Engineer: The target is an MbcA/ParS/Xre antitoxin family protein from Pseudomonadota.

Target sequence: MNKGHLANDSVRLVGKARLVGQVQQMVAESGDQEGFDAAAWVEQWLESPLPALGGRKPATFMDTTDGQALVATLLARMQTGAYS

Starting minibinder: SAEDRRRLEAAFENGHIALFVELARRLGLGKEEMLEIARRALERTEDPAARRRARRELEELEAMSLDELYERRERKRREYGPFPGSPEAEERRQ

Backbone model:
Amino acid sequence: MNKGHLANDSVRLVGKARLVGQVQQMVAESGDQEGFDAAAWVEQWLESPLPALGGRKPATFMDTTDGQALVATLLARMQTGAYS
Amino acid sequence: SAEDRRRLEAAFENGHIALFVELARRLGLGKEEMLEIARRALERTEDPAARRRARRELEELEAMSLDELYERRERKRREYGPFPGSPEAEERRQ
Repeated sequence: MNKGHLANDSVRLVGKARLVGQVQQMVAESGDQEGFDAAAWVEQWLESPLPALGGRKPATFMDTTDGQALVATLLARMQTGAYS
Repeated sequence: SAEDRRRLEAAFENGHIALFVELARRLGLGKEEMLEIARRALERTEDPAARRRARRELEELEAMSLDELYERRERKRREYGPFPGSPEAEERRQ
């Protein structure tokens, strides 16, 4: 593998870890969610095509810091924007 | 149940309004029961900024019909997927 692949893998790994932490916090804030596997949920969600992304998967945005910020914003919107 | 009430109060206190509506829907709660739980959660909220947010959320709940609340919740589920830790997310494992 070339050096560029390792850099992209590193960026994706860090971004994914941040999303797992964000999801874990979201679930903890909603009460007792014993047994919830945040890492498994993120893995599945990243591969799910979303209408909010024009049918694209969130995973396709994880190669860049800007894309990761977009995805983190989508997660936040799921939780806080139910009425607006 | 007492556990169900605790979950609803926690969701409202932390601003997880989509989850609050989902849980209330699954339990078959009417709007008055939802408002009663939301008001109790507001009474328990100690942080001033969180209380102001909760008061605004309560006003929105009061203003919207149950049908409007459910439709907005379903629209978000379609757009963003099931919420983490929700009963819908648990049901996907079945």

Analyst: Every structure and binding effect discussed here is a computed prediction rather than a measurement.

Engineer: The first round tries R7L+E79R, in binder helices 1 and 5. What happens?

Analyst: Predicted affinity decreases, so the starting design stays. Originally, binder Arg7 grazes target Ser30 and Asp32, while binder Glu79 hydrogen-bonds to the backbone of target Ala52. The variant cannot be placed reliably, and this round cannot separate the mutations' effects.

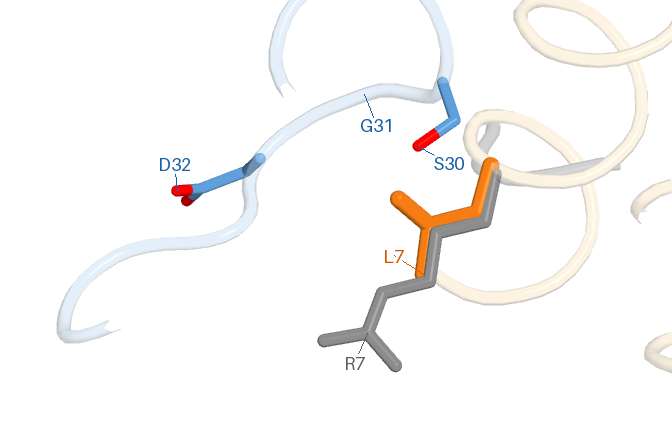
R7L overlaid on the earlier pose, with the old side chain gray, the new one orange and target Ser30, Gly31 and Asp32 blue. Dashes in these pictures mark polar contacts in a single prediction; a bond that most other predictions lack is treated as absent in the text.

Engineer: What about E60D+R92M, in helices 4 and 6?

Analyst: Predicted affinity is essentially unchanged, and neither is kept. Shortening binder Glu60 removes a faint contact with target Tyr83, while Met92 brushes target Gln44 but, unlike arginine, misses Ser48. Binder Arg72 gains packing against target Gly81. Both mutated positions seem peripheral.

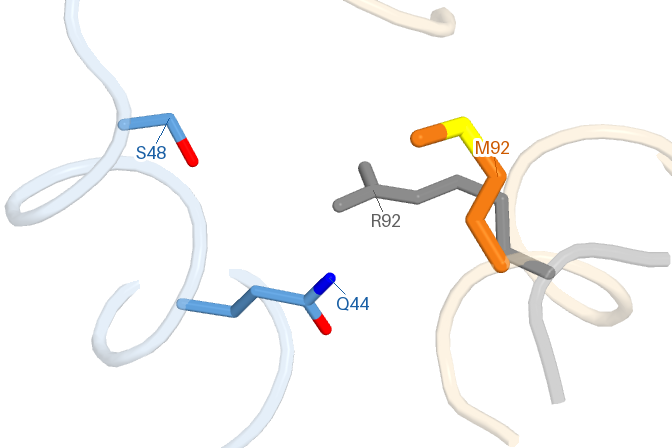
R92M beside target Gln44 and Ser48.

Engineer: And R73A+G85I, in helix 5 and the following loop?

Analyst: Predicted affinity increases, making this the best design so far. Binder position 73 has no stable target contact either way. Gly85 skims target Val27 and Phe36, whereas isoleucine skims Asp32 and Phe36. Binder Ala18 and Ser86 gain backbone hydrogen bonds to target Gln79 and Asp32 respectively, though binder His16 loses packing against target Met26. The benefit may be indirect, and neither mutation can be credited alone.

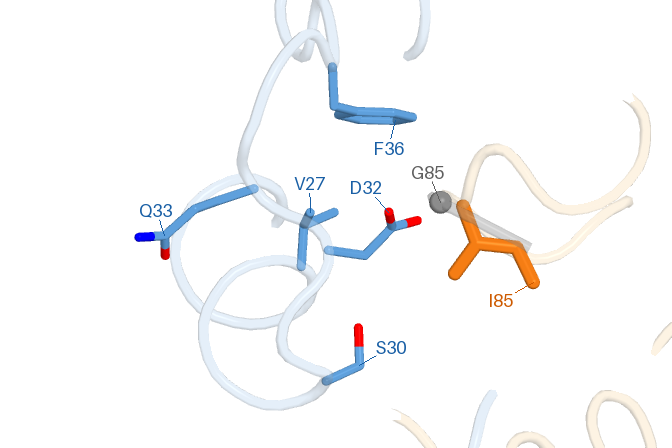
G85I with target Val27, Ser30, Asp32 and Phe36.

Engineer: How does R75M+K76E, in helix 5, fare?

Analyst: Predicted affinity decreases sharply, and the pair is dropped. Binder Arg75 has no lasting target contact, but Lys76 hydrogen-bonds to target Arg77 and Thr80, including their backbones. Glutamate cannot donate those bonds, a plausible cause, although the variant has no dependable pose to inspect.

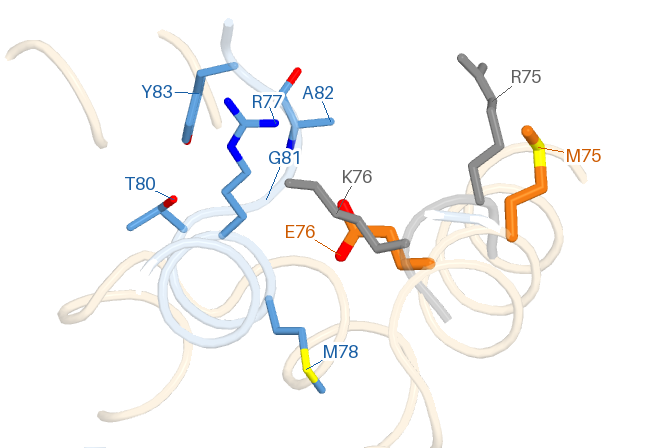
R75M+K76E near target Arg77, Met78 and Thr80.

Engineer: What does P84F do in the loop after helix 5?

Analyst: It causes a large decrease in predicted affinity, so proline stays. Binder Pro84 nestles among target Val23, Met26, Val27, Phe36 and Trp41. The variant's placement is uncertain, but phenylalanine may be too bulky for this hydrophobic patch, or the loop may need proline's rigidity.

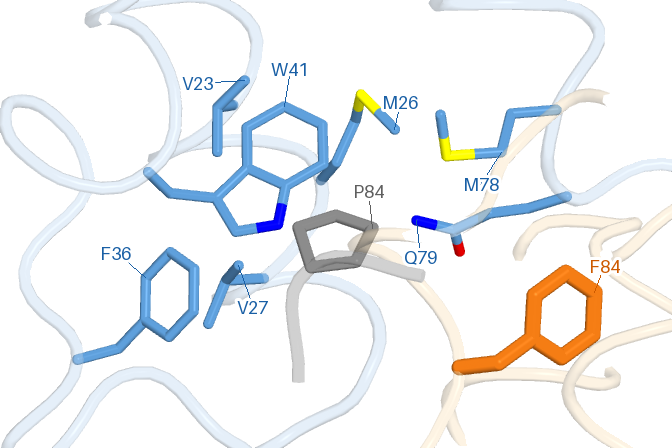
P84F overlaid on the earlier pose, among target Val23, Met26, Val27, Phe36 and Trp41.

Engineer: What about E79R by itself?

Analyst: Predicted affinity increases, and Arg79 joins the best design so far. It keeps the backbone-to-backbone hydrogen bond with target Ala52 and trades glutamate's side-chain bond for packing there, which arginine's long aliphatic stem may favor. Binder Ile17 also gains contact with target Gly81. This points toward R7L as the first round's liability, though the background differs.

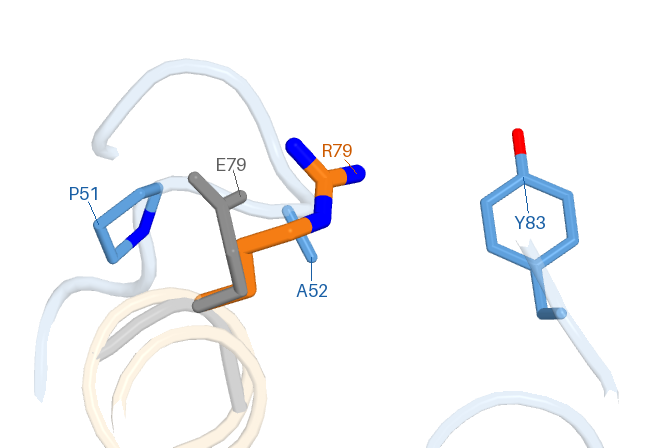
E79R beside target Pro51, Ala52 and Tyr83.

Engineer: And its helix 5 neighbor, Y80Q?

Analyst: Predicted affinity decreases steeply, so tyrosine remains. Binder Tyr80 lies against target Ala52, Leu74, Arg77 and Met78, with its backbone hydrogen-bonded to target Trp45. No reliable pose emerges for glutamine, which is probably too small and polar to replace the ring on this largely nonpolar surface.

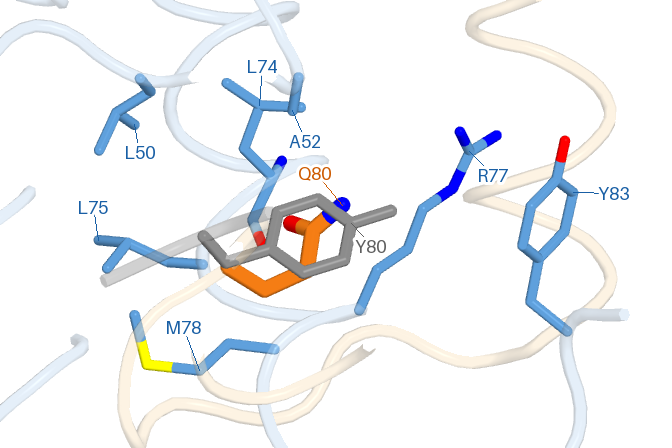
Y80Q overlaid on the earlier pose, with target Ala52, Leu74, Arg77 and Met78.

Engineer: What if a helix 4 mutation accompanies it, as E57D+Y80Q?

Analyst: Predicted affinity again decreases greatly, and both are discarded. Binder Glu57 has no persistent target contact beforehand, and the variant's position is unresolved. Losing the Tyr80 ring is probably explanation enough.

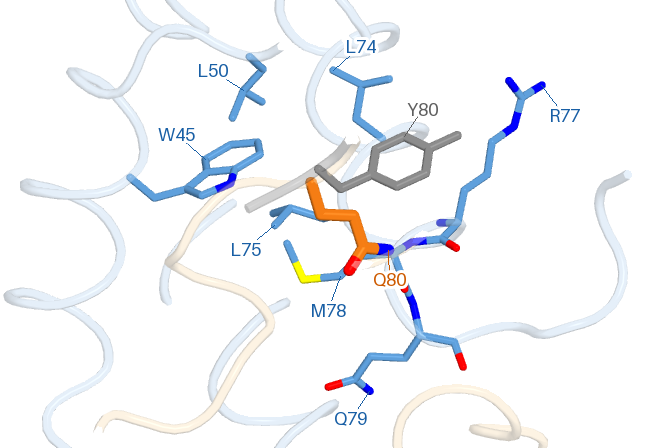
Y80Q overlaid on the earlier pose, near target Trp45, Leu74, Arg77 and Met78.

Engineer: How about H16Y+L19H, in the first loop and helix 2?

Analyst: Predicted affinity holds about level, and the pair is not adopted. Binder Tyr16 keeps histidine's hydrogen bond to target Glu29 and adds packing against Met26 and Ser30, but loses the bond to Gln79. Binder position 19 gives up its packing against target Gln79, and binder Ala18 loses its hold there too. New contacts, including a backbone bond from binder Asn14 to that glutamine, may compensate.

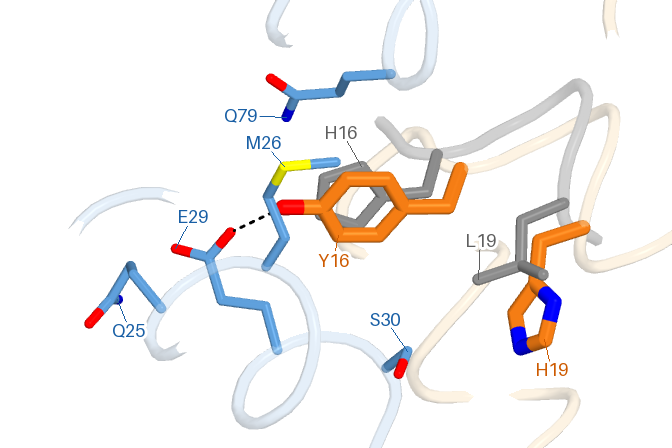
H16Y+L19H with target Met26, Glu29, Ser30 and Gln79.

Engineer: What does E57D do alone?

Analyst: It decreases predicted affinity, so Glu57 stays. Neither side chain steadily contacts the target. Binder Ile17 loses its packing against target Gly81, but the contacts do not show why.

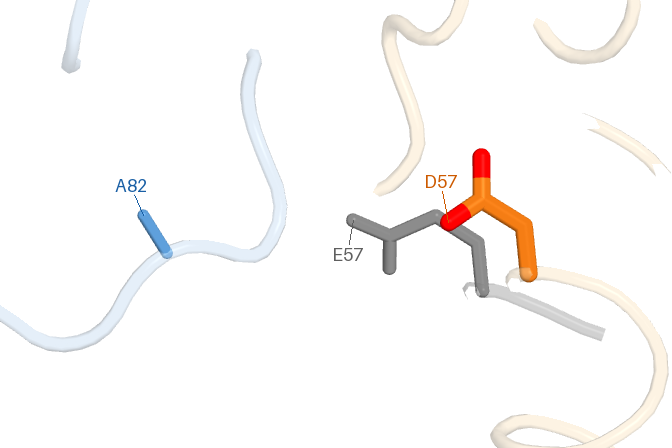
E57D near target Ala82.

Engineer: And E60Y, also in helix 4?

Analyst: There is no appreciable change in predicted affinity, and it is left out. Neither glutamate nor tyrosine engages the target consistently, so the ring apparently has little to contribute.

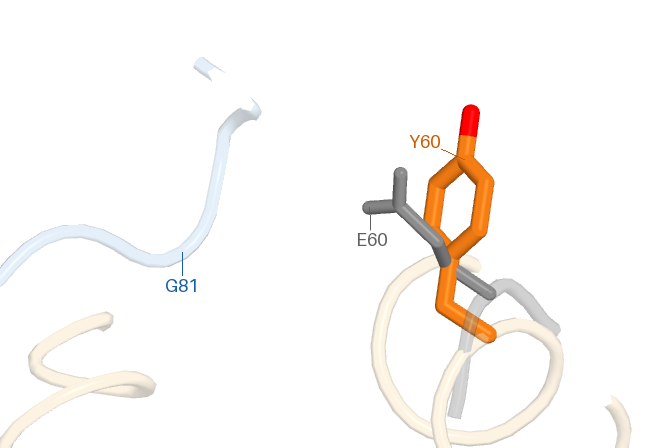
E60Y near target Gly81.

Engineer: What comes of A10S, in helix 1?

Analyst: Predicted affinity decreases, and alanine is retained. Both residues rest against target Ser30, and serine even adds a hydrogen bond to the backbone of target Glu29. The contacts leave the decrease unexplained; burying a hydroxyl or weakening the helix might cost more than the bond returns.

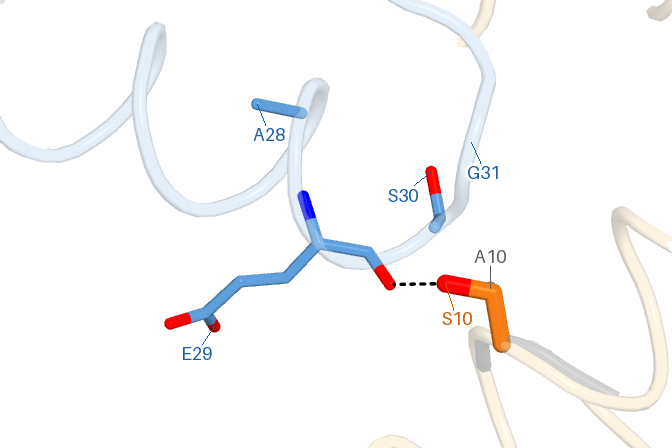
A10S beside target Glu29 and Ser30.

Engineer: What about K76L+R78M, in helix 5?

Analyst: A large decrease in predicted affinity rules the pair out. Binder Leu76 touches target Gly81 but loses lysine's hydrogen bonds to target Arg77 and Thr80 and its packing against Met78. Binder position 78 only grazes target Pro51 either way, while binder Ile17 and Phe83 lose some packing. Both rounds replacing Lys76 suggest that its donor group matters, though neither isolates it.

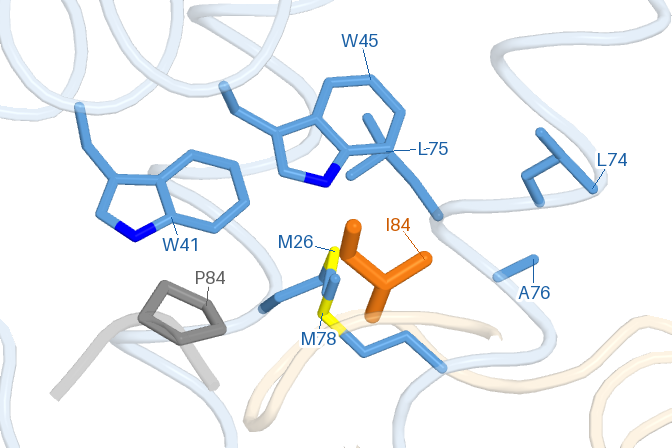
P84I overlaid on the earlier pose, near target Met26, Trp41, Trp45 and Met78.

Engineer: One round comes just before that pair, on the same design: P84I, in the loop after helix 5. How does it fare?

Analyst: Predicted affinity decreases sharply there too, and proline stays. Binder Pro84 sits against target Val23, Val27, Phe36 and Trp41, while the isoleucine variant cannot be placed with confidence. As with phenylalanine, hydrophobicity alone seems insufficient without proline's compact shape or backbone constraint.

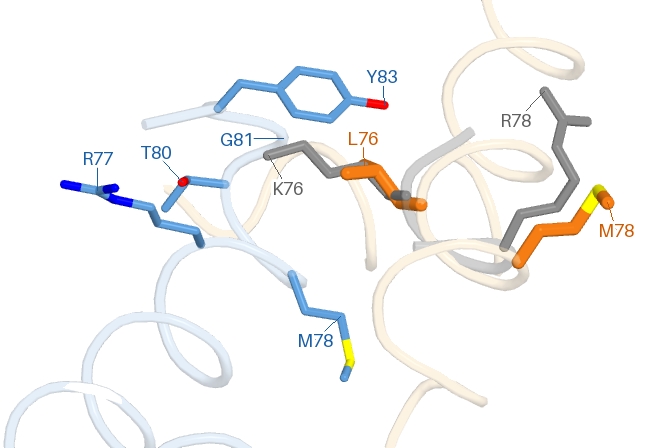
K76L+R78M near target Arg77, Met78, Thr80 and Gly81.

Engineer: How does G15A, in the first loop, turn out?

Analyst: Predicted affinity decreases, so glycine is kept. Both residues only brush target Gln79 and Thr80, so the contacts offer no explanation. The loop may need a backbone shape that glycine adopts more easily.

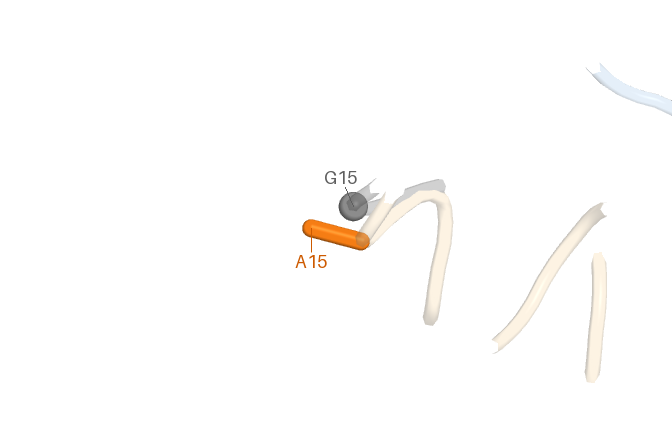
G15A in close-up.

Engineer: And E57Y+F83G, in helix 4 and the loop after helix 5?

Analyst: Predicted affinity decreases greatly, and neither carries forward. Binder Tyr57 gains packing against target Gly81, but Gly83 scarcely reaches target Met78 and Gln79, which phenylalanine covers. Among other gains and losses, binder Arg7 loses a salt bridge with target Asp32. Removing the ring and loosening the loop is a plausible cause, though not an isolated one.

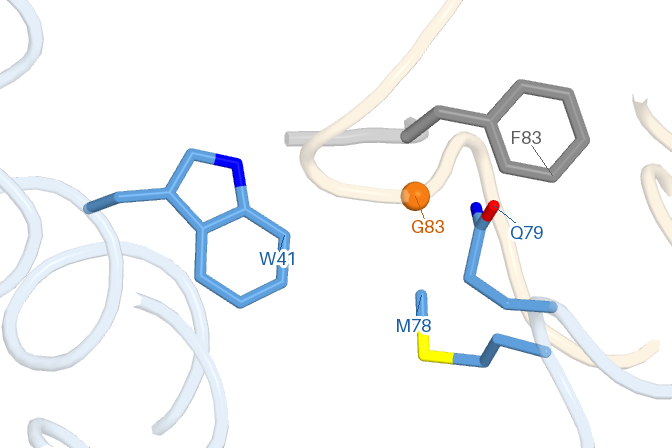
F83G with target Trp41, Met78 and Gln79.

Engineer: What about E3A+F83I, in helix 1 and that same loop?

Analyst: Predicted affinity increases, and both enter the best design so far. Binder Ile83 preserves packing against target Met78 and Gln79, suggesting that an aromatic ring is unnecessary, while position 3 has no stable contact either way. Binder Leu19 and Leu23 gain packing against target Glu29 and Ser30 respectively, and binder Asn14 shifts its hydrogen bond from that glutamate's backbone to its side chain. The binder's Arg7 salt bridge and Ala10 packing disappear. Credit belongs to the pair.

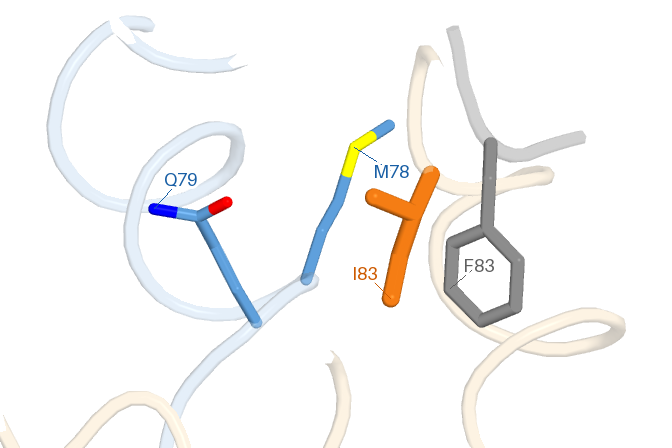
F83I beside target Met78 and Gln79.

Engineer: Which design is best overall?

Analyst: The one carrying E3A+R73A+E79R+F83I+G85I. Its predicted affinity is far higher than the starting design's, and its interface is modelled with confidence.

Final sequence: SAADRRRLEAAFENGHIALFVELARRLGLGKEEMLEIARRALERTEDPAARRRARRELEELEAMSLDELYERAERKRRRYGPIPISPEAEERRQ

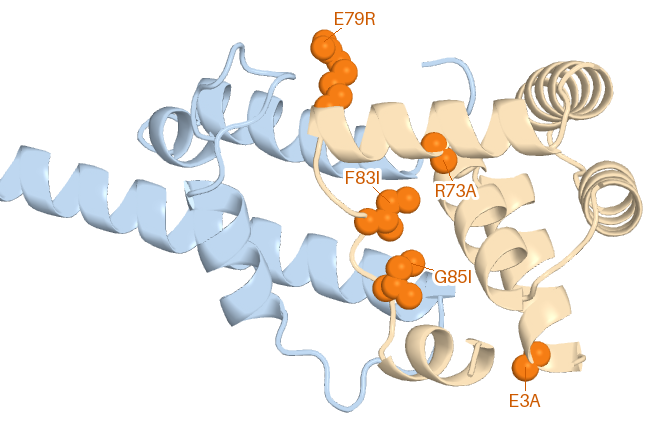
The final complex, with the target pale blue, the binder pale orange and side chains that differ from the start as orange spheres.

Engineer: What does this target want from a binder?

Analyst: The predictions favor a core built on binder helix 5 and the following loop. Pro84 supplies a compact, rigid ring for the target's hydrophobic patch around Val23, Phe36 and Trp41. Binder Tyr80 lays an aromatic ring against target Ala52, Leu74 and Arg77. Binder position 76 appears to need a long hydrogen-bond donor such as lysine for target Arg77 and Thr80, and position 83 a substantial hydrophobic side chain for target Met78 and Gln79. Arginine suits binder position 79, beside target Ala52. The binder's stretch from Asn14 to Leu19 adds hydrogen bonds to target Glu29 and Gln79, reaching the latter through its backbone.

The predictions also favor keeping binder Ala10, Gly15 and Glu57, where even conservative mutations carry a cost. They argue against larger hydrophobic residues at 84, glutamine at 80 and, less certainly, removing the donor at 76 or the side chain at 83.